Substitutions in a minibinder against a transglycosylase SLT domain protein

Target, a transglycosylase SLT domain-containing protein from Pseudomonadota: MYKRALLYLLPISLAIMAGNARAECWHDAAKSYGLEPLELGAIACVESRLNAGAISPVGARGVMQVMPSNAHAVGMHPDLLWDACTNIYMGAFVLAQMKARYGDTWEAVGAYNASCTKLKGASCRKARTEYAWLVYRARQRLERTGKCT

Starting binder, 92 residues: MDEALLAAFEAAFDDDGLDDDEFMDAFKNYLGENYYDDSGRRLDDDTLDFIVFLVANVLIAGGDNFDDLPDLTPEERRFLEQLARALRRRRR

Here is the predicted structure of the unmutated complex.
Amino acid sequence: MYKRALLYLLPISLAIMAGNARAECWHDAAKSYGLEPLELGAIACVESRLNAGAISPVGARGVMQVMPSNAHAVGMHPDLLWDACTNIYMGAFVLAQMKARYGDTWEAVGAYNASCTKLKGASCRKARTEYAWLVYRARQRLERTGKCT
Amino acid sequence: MDEALLAAFEAAFDDDGLDDDEFMDAFKNYLGENYYDDSGRRLDDDTLDFIVFLVANVLIAGGDNFDDLPDLTPEERRFLEQLARALRRRRR
Repeated sequence: MYKRALLYLLPISLAIMAGNARAECWHDAAKSYGLEPLELGAIACVESRLNAGAISPVGARGVMQVMPSNAHAVGMHPDLLWDACTNIYMGAFVLAQMKARYGDTWEAVGAYNASCTKLKGASCRKARTEYAWLVYRARQRLERTGKCT
Repeated sequence: MDEALLAAFEAAFDDDGLDDDEFMDAFKNYLGENYYDDSGRRLDDDTLDFIVFLVANVLIAGGDNFDDLPDLTPEERRFLEQLARALRRRRR
């Protein structure tokens, strides 16, 4: 009796993360690359609202909206990007590559979305800043409520 | 933000001949020493880095406003506009 009542006193956001198999993937992927689970979650909120089936007009796939070319670069078949945990690991790898290039900075977060292979100068900075703003607000919301919205 | 405190910061750093990197480091330290969140706690380092990043990237490049940022509150806009004005004066 008492033990079941105490389980209802746990914070909803903490209980959801602890009871979800995907929660382990977030923590394990972040640890593997020296990242924080919250920053991966915030990116995933912006990219897909945590939808493992999401696909963009340009072919970005899954929870972290990873491009098939990123899978090819590591010798992975892009069909594996539909697996939520694999997608999270690949998204963490992409973010880690951005941090290796731009430092542990908000520019690296912006570069996750805006690679700037075509956009240059001020247009590149604007695109990265707008994306970083979306991730920053999603991080605050996720931390406060445990939800993307 | 206290306008008198921001004005004193502008005067102290605009007159010192700091380069852009030195100014942004001093600006981050100034924010950390003088501003608090809504709960009365000091701003964390991630928030300070974001404010510095936002000011450096949106406003140094000649941007006029923050209209492209979704869900910006009037209080956040006033704060960022004050910081932007200080930085623009320094670069002129």

The site was a helical surface of the target comprising Glu39, Trp106, Glu107 and most of the stretch from Arg125 to Arg139, where aromatic and aliphatic side chains lie among charged ones. All structures and binding outcomes described here came from a model, and none was measured. Each candidate was built on, and compared with, the current lead. This was initially the starting binder, which could not be placed on the target with confidence.

Candidate 1. For this binder, Phe50Ala + Leu69Tyr was predicted to hinder binding. The pair removed an aromatic ring from the binder's helix 3 and added one to the following loop. Neither lead nor candidate had a reliable pose, so no contact could explain the decline, and the pair was dropped.

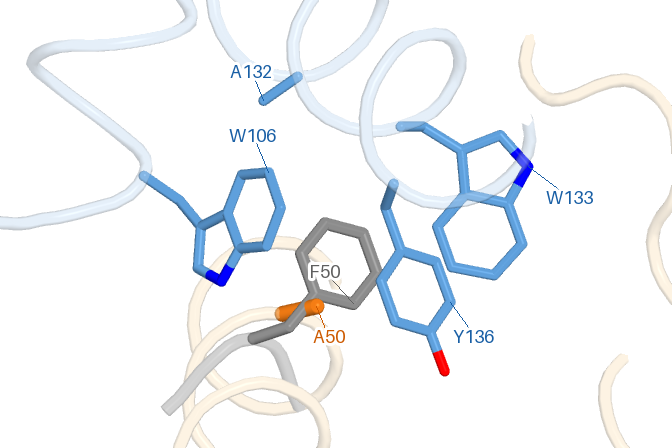
Phe50Ala with target Trp106, Ala132, Trp133 and Tyr136; in the close-ups, the old side chain is gray, the new one orange and the target's residues blue. Only one of the repeated predictions is pictured each time, with dashes for its possible hydrogen bonds; the description keeps to bonds found in a majority of the models.

Candidate 2. Asp49Tyr was introduced, and the predicted outcome was a decline in binding. Exchanging a small acid in helix 3 for a large aromatic residue left the placement uncertain, and the cause could not be traced. Asp49 was retained.

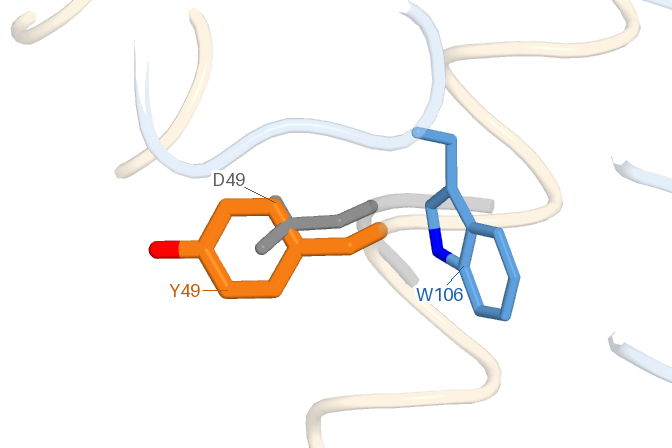
Asp49Tyr with target Trp106.

Candidate 3. With Phe50Tyr, the target was expected to be held more weakly. The substitution added only a hydroxyl to the ring in helix 3, but again there was no dependable pose in which to interpret it. The lead was unchanged.

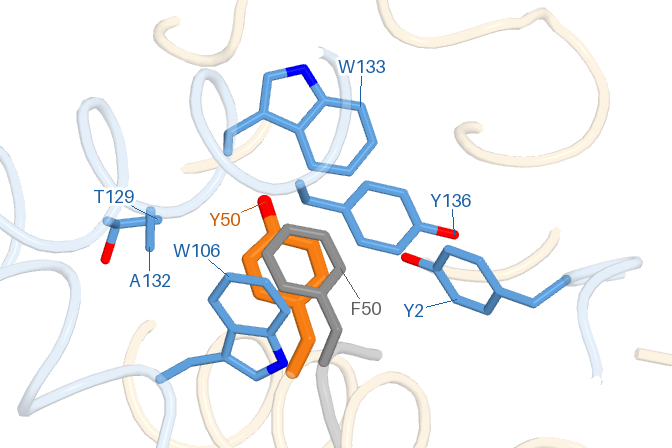
Phe50Tyr with target residues including Trp106, Ala132, Trp133 and Tyr136.

Candidate 4. The predicted affinity with Leu54Ile showed no real departure from the current lead. The model did now position the binder, with Ile54 of helix 3 resting against target Trp133. That hydrophobic contact brought no clear advantage, and the substitution was not carried forward.

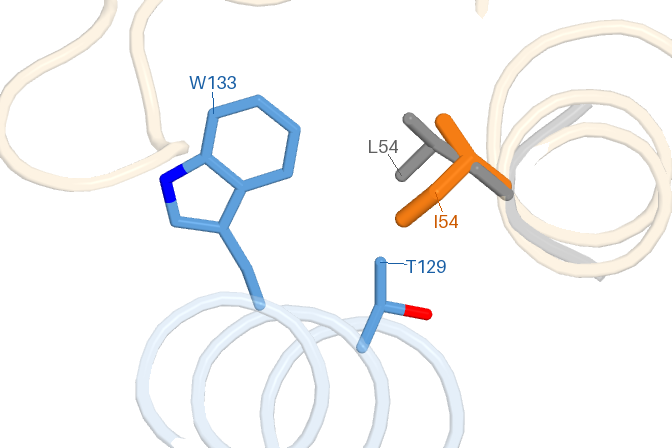
Leu54Ile with target Thr129 and Trp133.

Candidate 5. Ile60Ala + Leu72Ile was modelled next and appeared to enhance binding. Whereas the lead had no settled pose, Ala60 in helix 3 now lay against target Arg125, and Ile72 in the loop against Trp133. A small residue may fit more easily beside the long arginine, and a β-branched one may suit the indole surface, but this comparison could not divide the credit. The candidate became the lead.

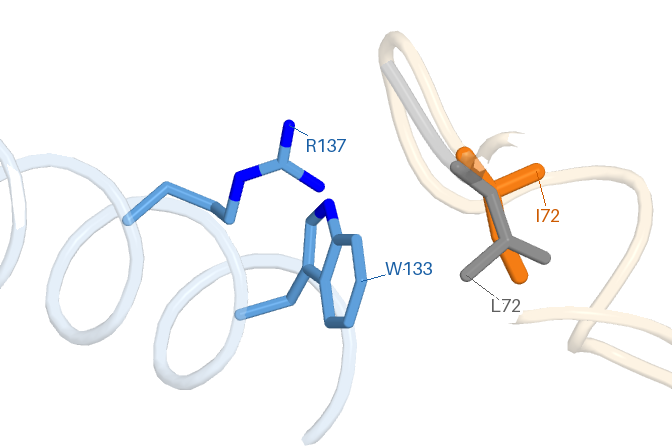
Leu72Ile with target Trp133 and Arg137.

Candidate 6. In the model, Asp46Tyr seemed to help binding. Asp46, in helix 3, had touched target Trp106 and formed a salt bridge with Arg139. Tyr46 gave up the salt bridge but packed against Trp106, Tyr136 and Arg139, and made a backbone hydrogen bond to Trp106. An aromatic ring can lie along both other rings and an arginine side chain, and this broader contact presumably outweighed the ion pair. Tyr46 was carried forward.

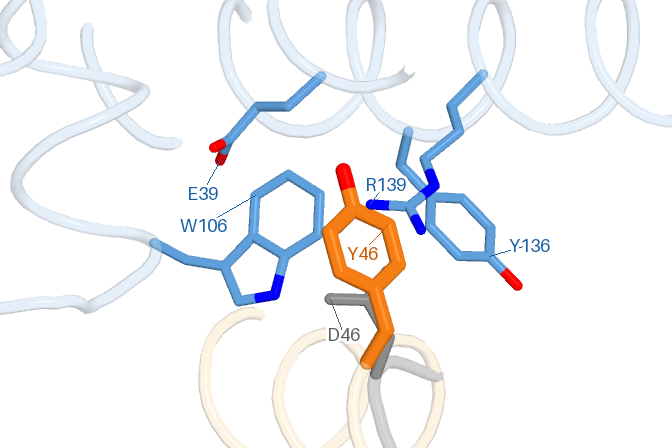
Asp46Tyr with target Glu39, Trp106, Tyr136 and Arg139.

Candidate 7. Asn57Leu + Glu76Asp was predicted to hinder binding severely. In helix 3, Asn57 had leaned on target Arg125, whereas Leu57 met Thr129 and Trp133 instead. In helix 4, the shorter Asp76 preserved both the Trp133 contact and the Arg137 salt bridge of Glu76. Elsewhere, the binder lost the hydrogen bond from Tyr46 to Trp106 and the contact of Ala60 with Arg125. Helix 3 may have been seated less well, although neither substitution could be blamed individually. Both were discarded.

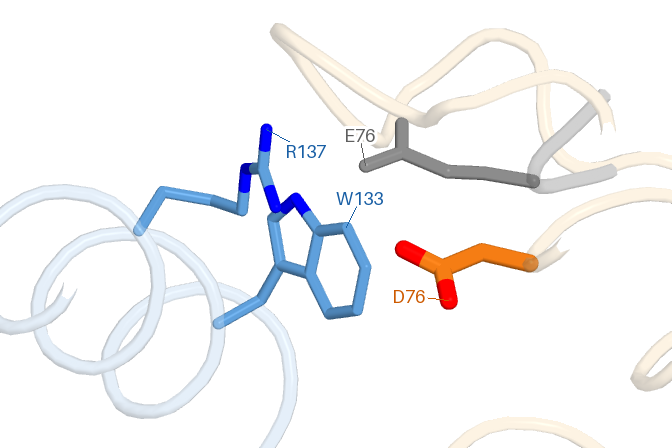
Glu76Asp with target Trp133 and Arg137.

Candidate 8. Phe50Tyr was made again, now in a lead with a defined pose, and the computed outcome was a steep decline. Phe50 had nestled among target Trp106, Ala132, Trp133 and Tyr136, but with Tyr50 the binder could no longer be placed reliably. This largely nonpolar pocket probably offered neither room nor a hydrogen-bond partner for the hydroxyl, which would also fit candidate 3. Phe50 was retained.

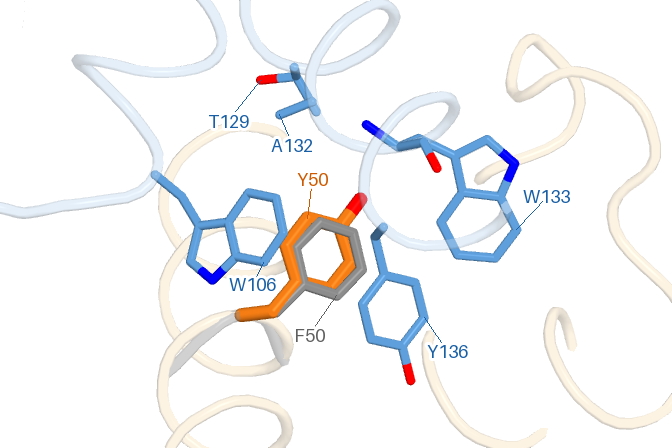
Phe50Tyr with target Trp106, Thr129, Ala132, Trp133 and Tyr136.

Candidate 9. With Phe53Ala + Asp68Gly, the target was expected to be held about equally tightly. Phe53, in helix 3, had covered target Trp106, Glu107, Thr129 and Ala132, of which Ala53 reached only Trp106. In the loop, Asp68 had packed and formed a salt bridge with Lys126 while lying near the like-charged Glu130; Gly68 merely grazed Glu130 and Trp133. The pose shifted, bringing binder Leu54 onto Thr129. Binder Tyr46 moved from Tyr136 and Arg139 to target Asp104 and Thr105, and lost its hydrogen bond to Trp106. New contacts and relief of charge repulsion may have offset the losses. The lead stayed as it was.

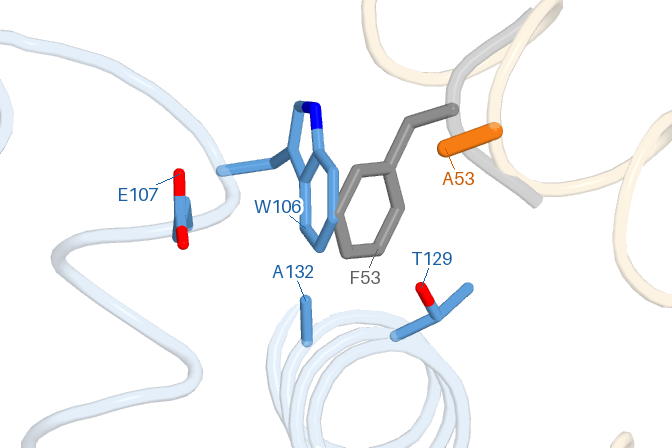
Phe53Ala with target Trp106, Glu107, Thr129 and Ala132.

Candidate 10. The predicted affinity with Leu54Ser + Leu69Arg fell below that of the current lead. Leu54 had packed against target Trp133, which Ser54 scarcely reached. Leu69 had lain against Glu130 and Trp133, whereas Arg69 kept only Trp133 and formed no salt bridge with the glutamate. Binder Leu80 gained contact with Trp133, but Glu76 lost it, and Asp68 no longer packed against Lys126. Poorer hydrophobic cover of the indole was a plausible cause, though the substitutions were not separated. Neither was kept.

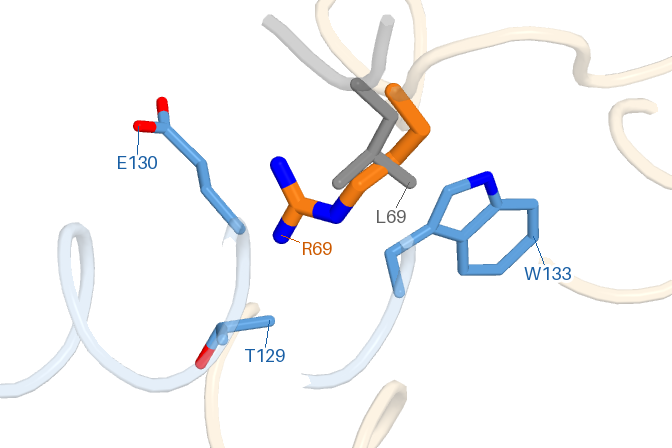
Leu69Arg with target Thr129, Glu130 and Trp133.

Candidate 11. Leu54Met was modelled and appeared to enhance binding. Met54 maintained the contact with target Trp133 and also reached Thr129, while binder Asp68 ceased to pack against Lys126. The longer, flexible side chain probably filled this space better than branched leucine or isoleucine, or the much smaller serine. This candidate became the lead.

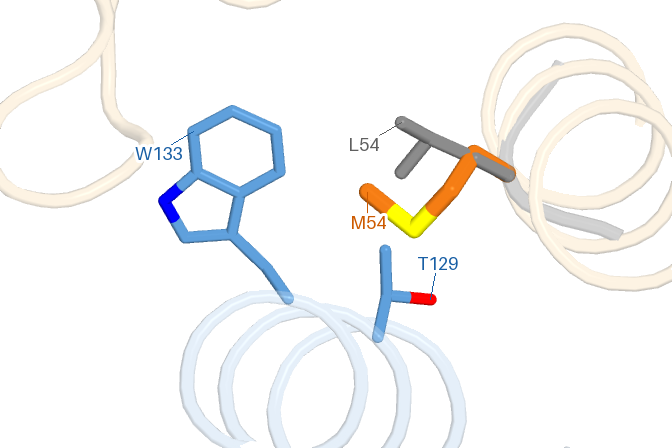
Leu54Met with target Thr129 and Trp133.

Candidate 12. In the model, Ile72Leu seemed to hurt binding badly. Either isomer touched target Trp133, but with leucine the pose shifted. Binder Pro70 came against Trp133, Met54 left it, and Thr47 lost its hydrogen bond to Tyr136. The shape of isoleucine thus appeared to help seat the binder, suggesting that it had contributed to the gain in candidate 5. Ile72 was retained.

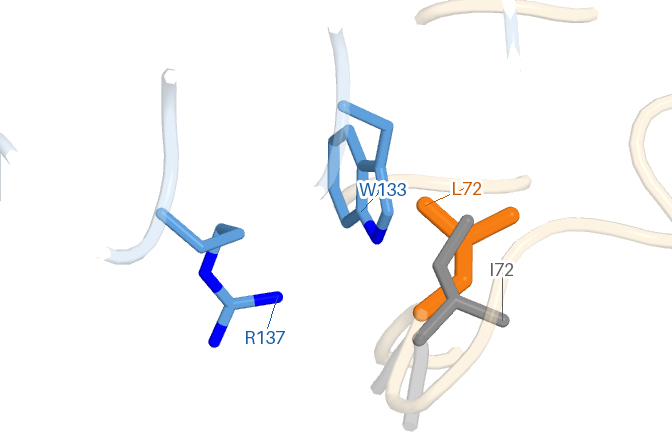
Ile72Leu with target Trp133 and Arg137.

Candidate 13. Glu76Lys was predicted to hinder binding greatly. Glu76 had packed against target Trp133 and paired with Arg137, whereas Lys76 made no lasting contact with the target. As the pose shifted, binder Met54 left Trp133, Pro70 left Leu134, and Asp71 lost its backbone hydrogen bond to Arg137. The charge reversal probably turned attraction to the arginine into repulsion and unsettled the adjacent loop. It was discarded.

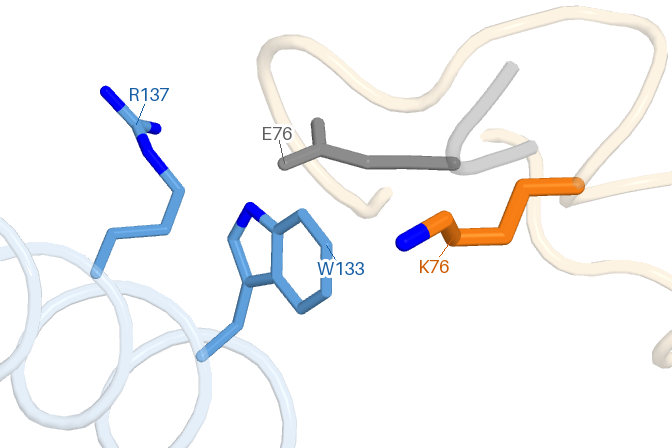
Glu76Lys with target Trp133 and Arg137.

Candidate 14. Phe50Ser + Leu80Val was introduced, and the computed outcome was a large decline. Phe50 had filled the pocket formed by target Trp106, Ala132, Trp133 and Tyr136, while Leu80, in helix 4, had only brushed Trp133. The candidate had no trustworthy pose. Replacing the ring with a small polar residue was the likelier cause, although a role for Val80 could not be excluded. Both were dropped.

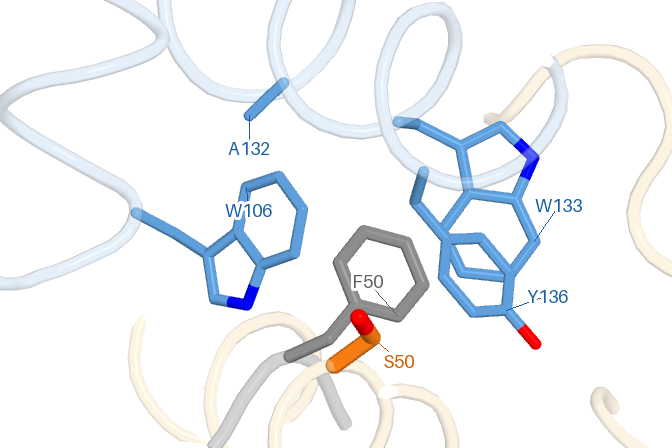
Phe50Ser with target Trp106, Ala132, Trp133 and Tyr136.

Candidate 15. With Asp14Glu + Asp20Ala, the target was expected to be held more tightly. Neither position, in helices 1 and 2 respectively, made persistent contact with the target before or after, so contacts did not explain the gain, although the pose shifted. Glutamate and alanine generally favor helices more than aspartate does, and the effect may have been indirect. Both were carried forward.

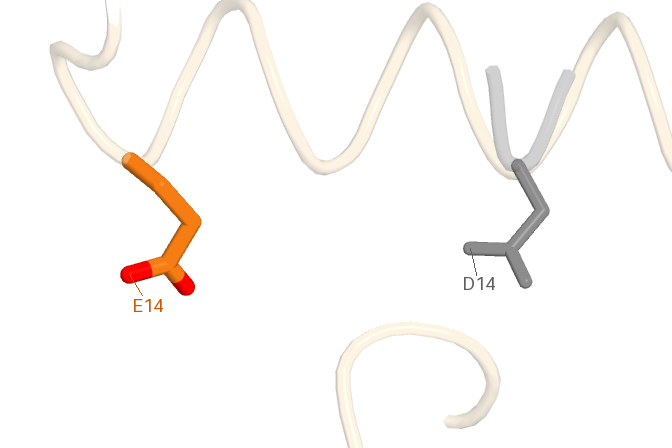
Asp14Glu, with the old binder laid onto the new pose and no target residue close enough to be drawn.

Candidate 15 was the best design overall, carrying Asp14Glu + Asp20Ala + Asp46Tyr + Leu54Met + Ile60Ala + Leu72Ile. It was predicted to bind far better than the starting binder, with a confidently modelled interface.

Final binder: MDEALLAAFEAAFEDDGLDADEFMDAFKNYLGENYYDDSGRRLDDYTLDFIVFMVANVLAAGGDNFDDLPDITPEERRFLEQLARALRRRRR

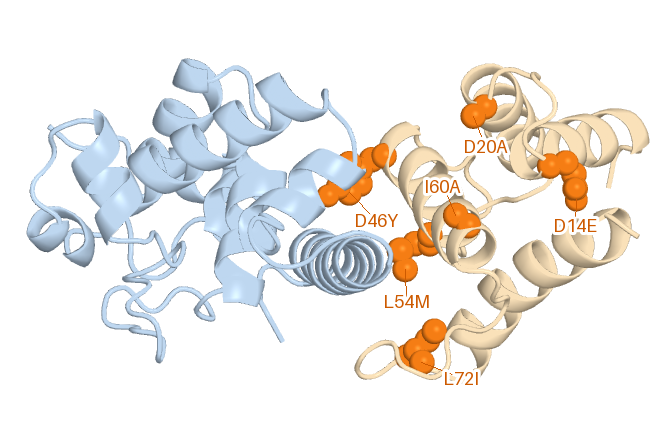
The whole final complex, with the target pale blue, the binder pale orange and the side chains that differ from the start as orange spheres.

The predictions favored a binder that covered the target's aromatic residues with closely fitting hydrophobic side chains. In helix 3, they favored phenylalanine at 50 for the pocket of Trp106, Ala132, Trp133 and Tyr136, tyrosine at 46 against Trp106, Tyr136 and Arg139, and methionine at 54 across Thr129 and Trp133. Binder Thr47 added a hydrogen bond to Tyr136, and Asn57 and Ala60 lay against Arg125. In the loop, Leu69 and especially the β-branched Ile72 covered Trp133, while Pro70 and Asp71 made backbone hydrogen bonds to Arg137. An acidic residue at 76 in helix 4, glutamate in the best design, complemented that arginine. Binder Phe53 and Asp68 also met the target, but could be replaced together at little predicted cost.

The predictions argued most clearly against tyrosine at 50, leucine at 72 and a positive charge at 76. Small residues at 50, polar residues at 54 and 69, and Asn57Leu + Glu76Asp were also disfavored, though only as paired substitutions.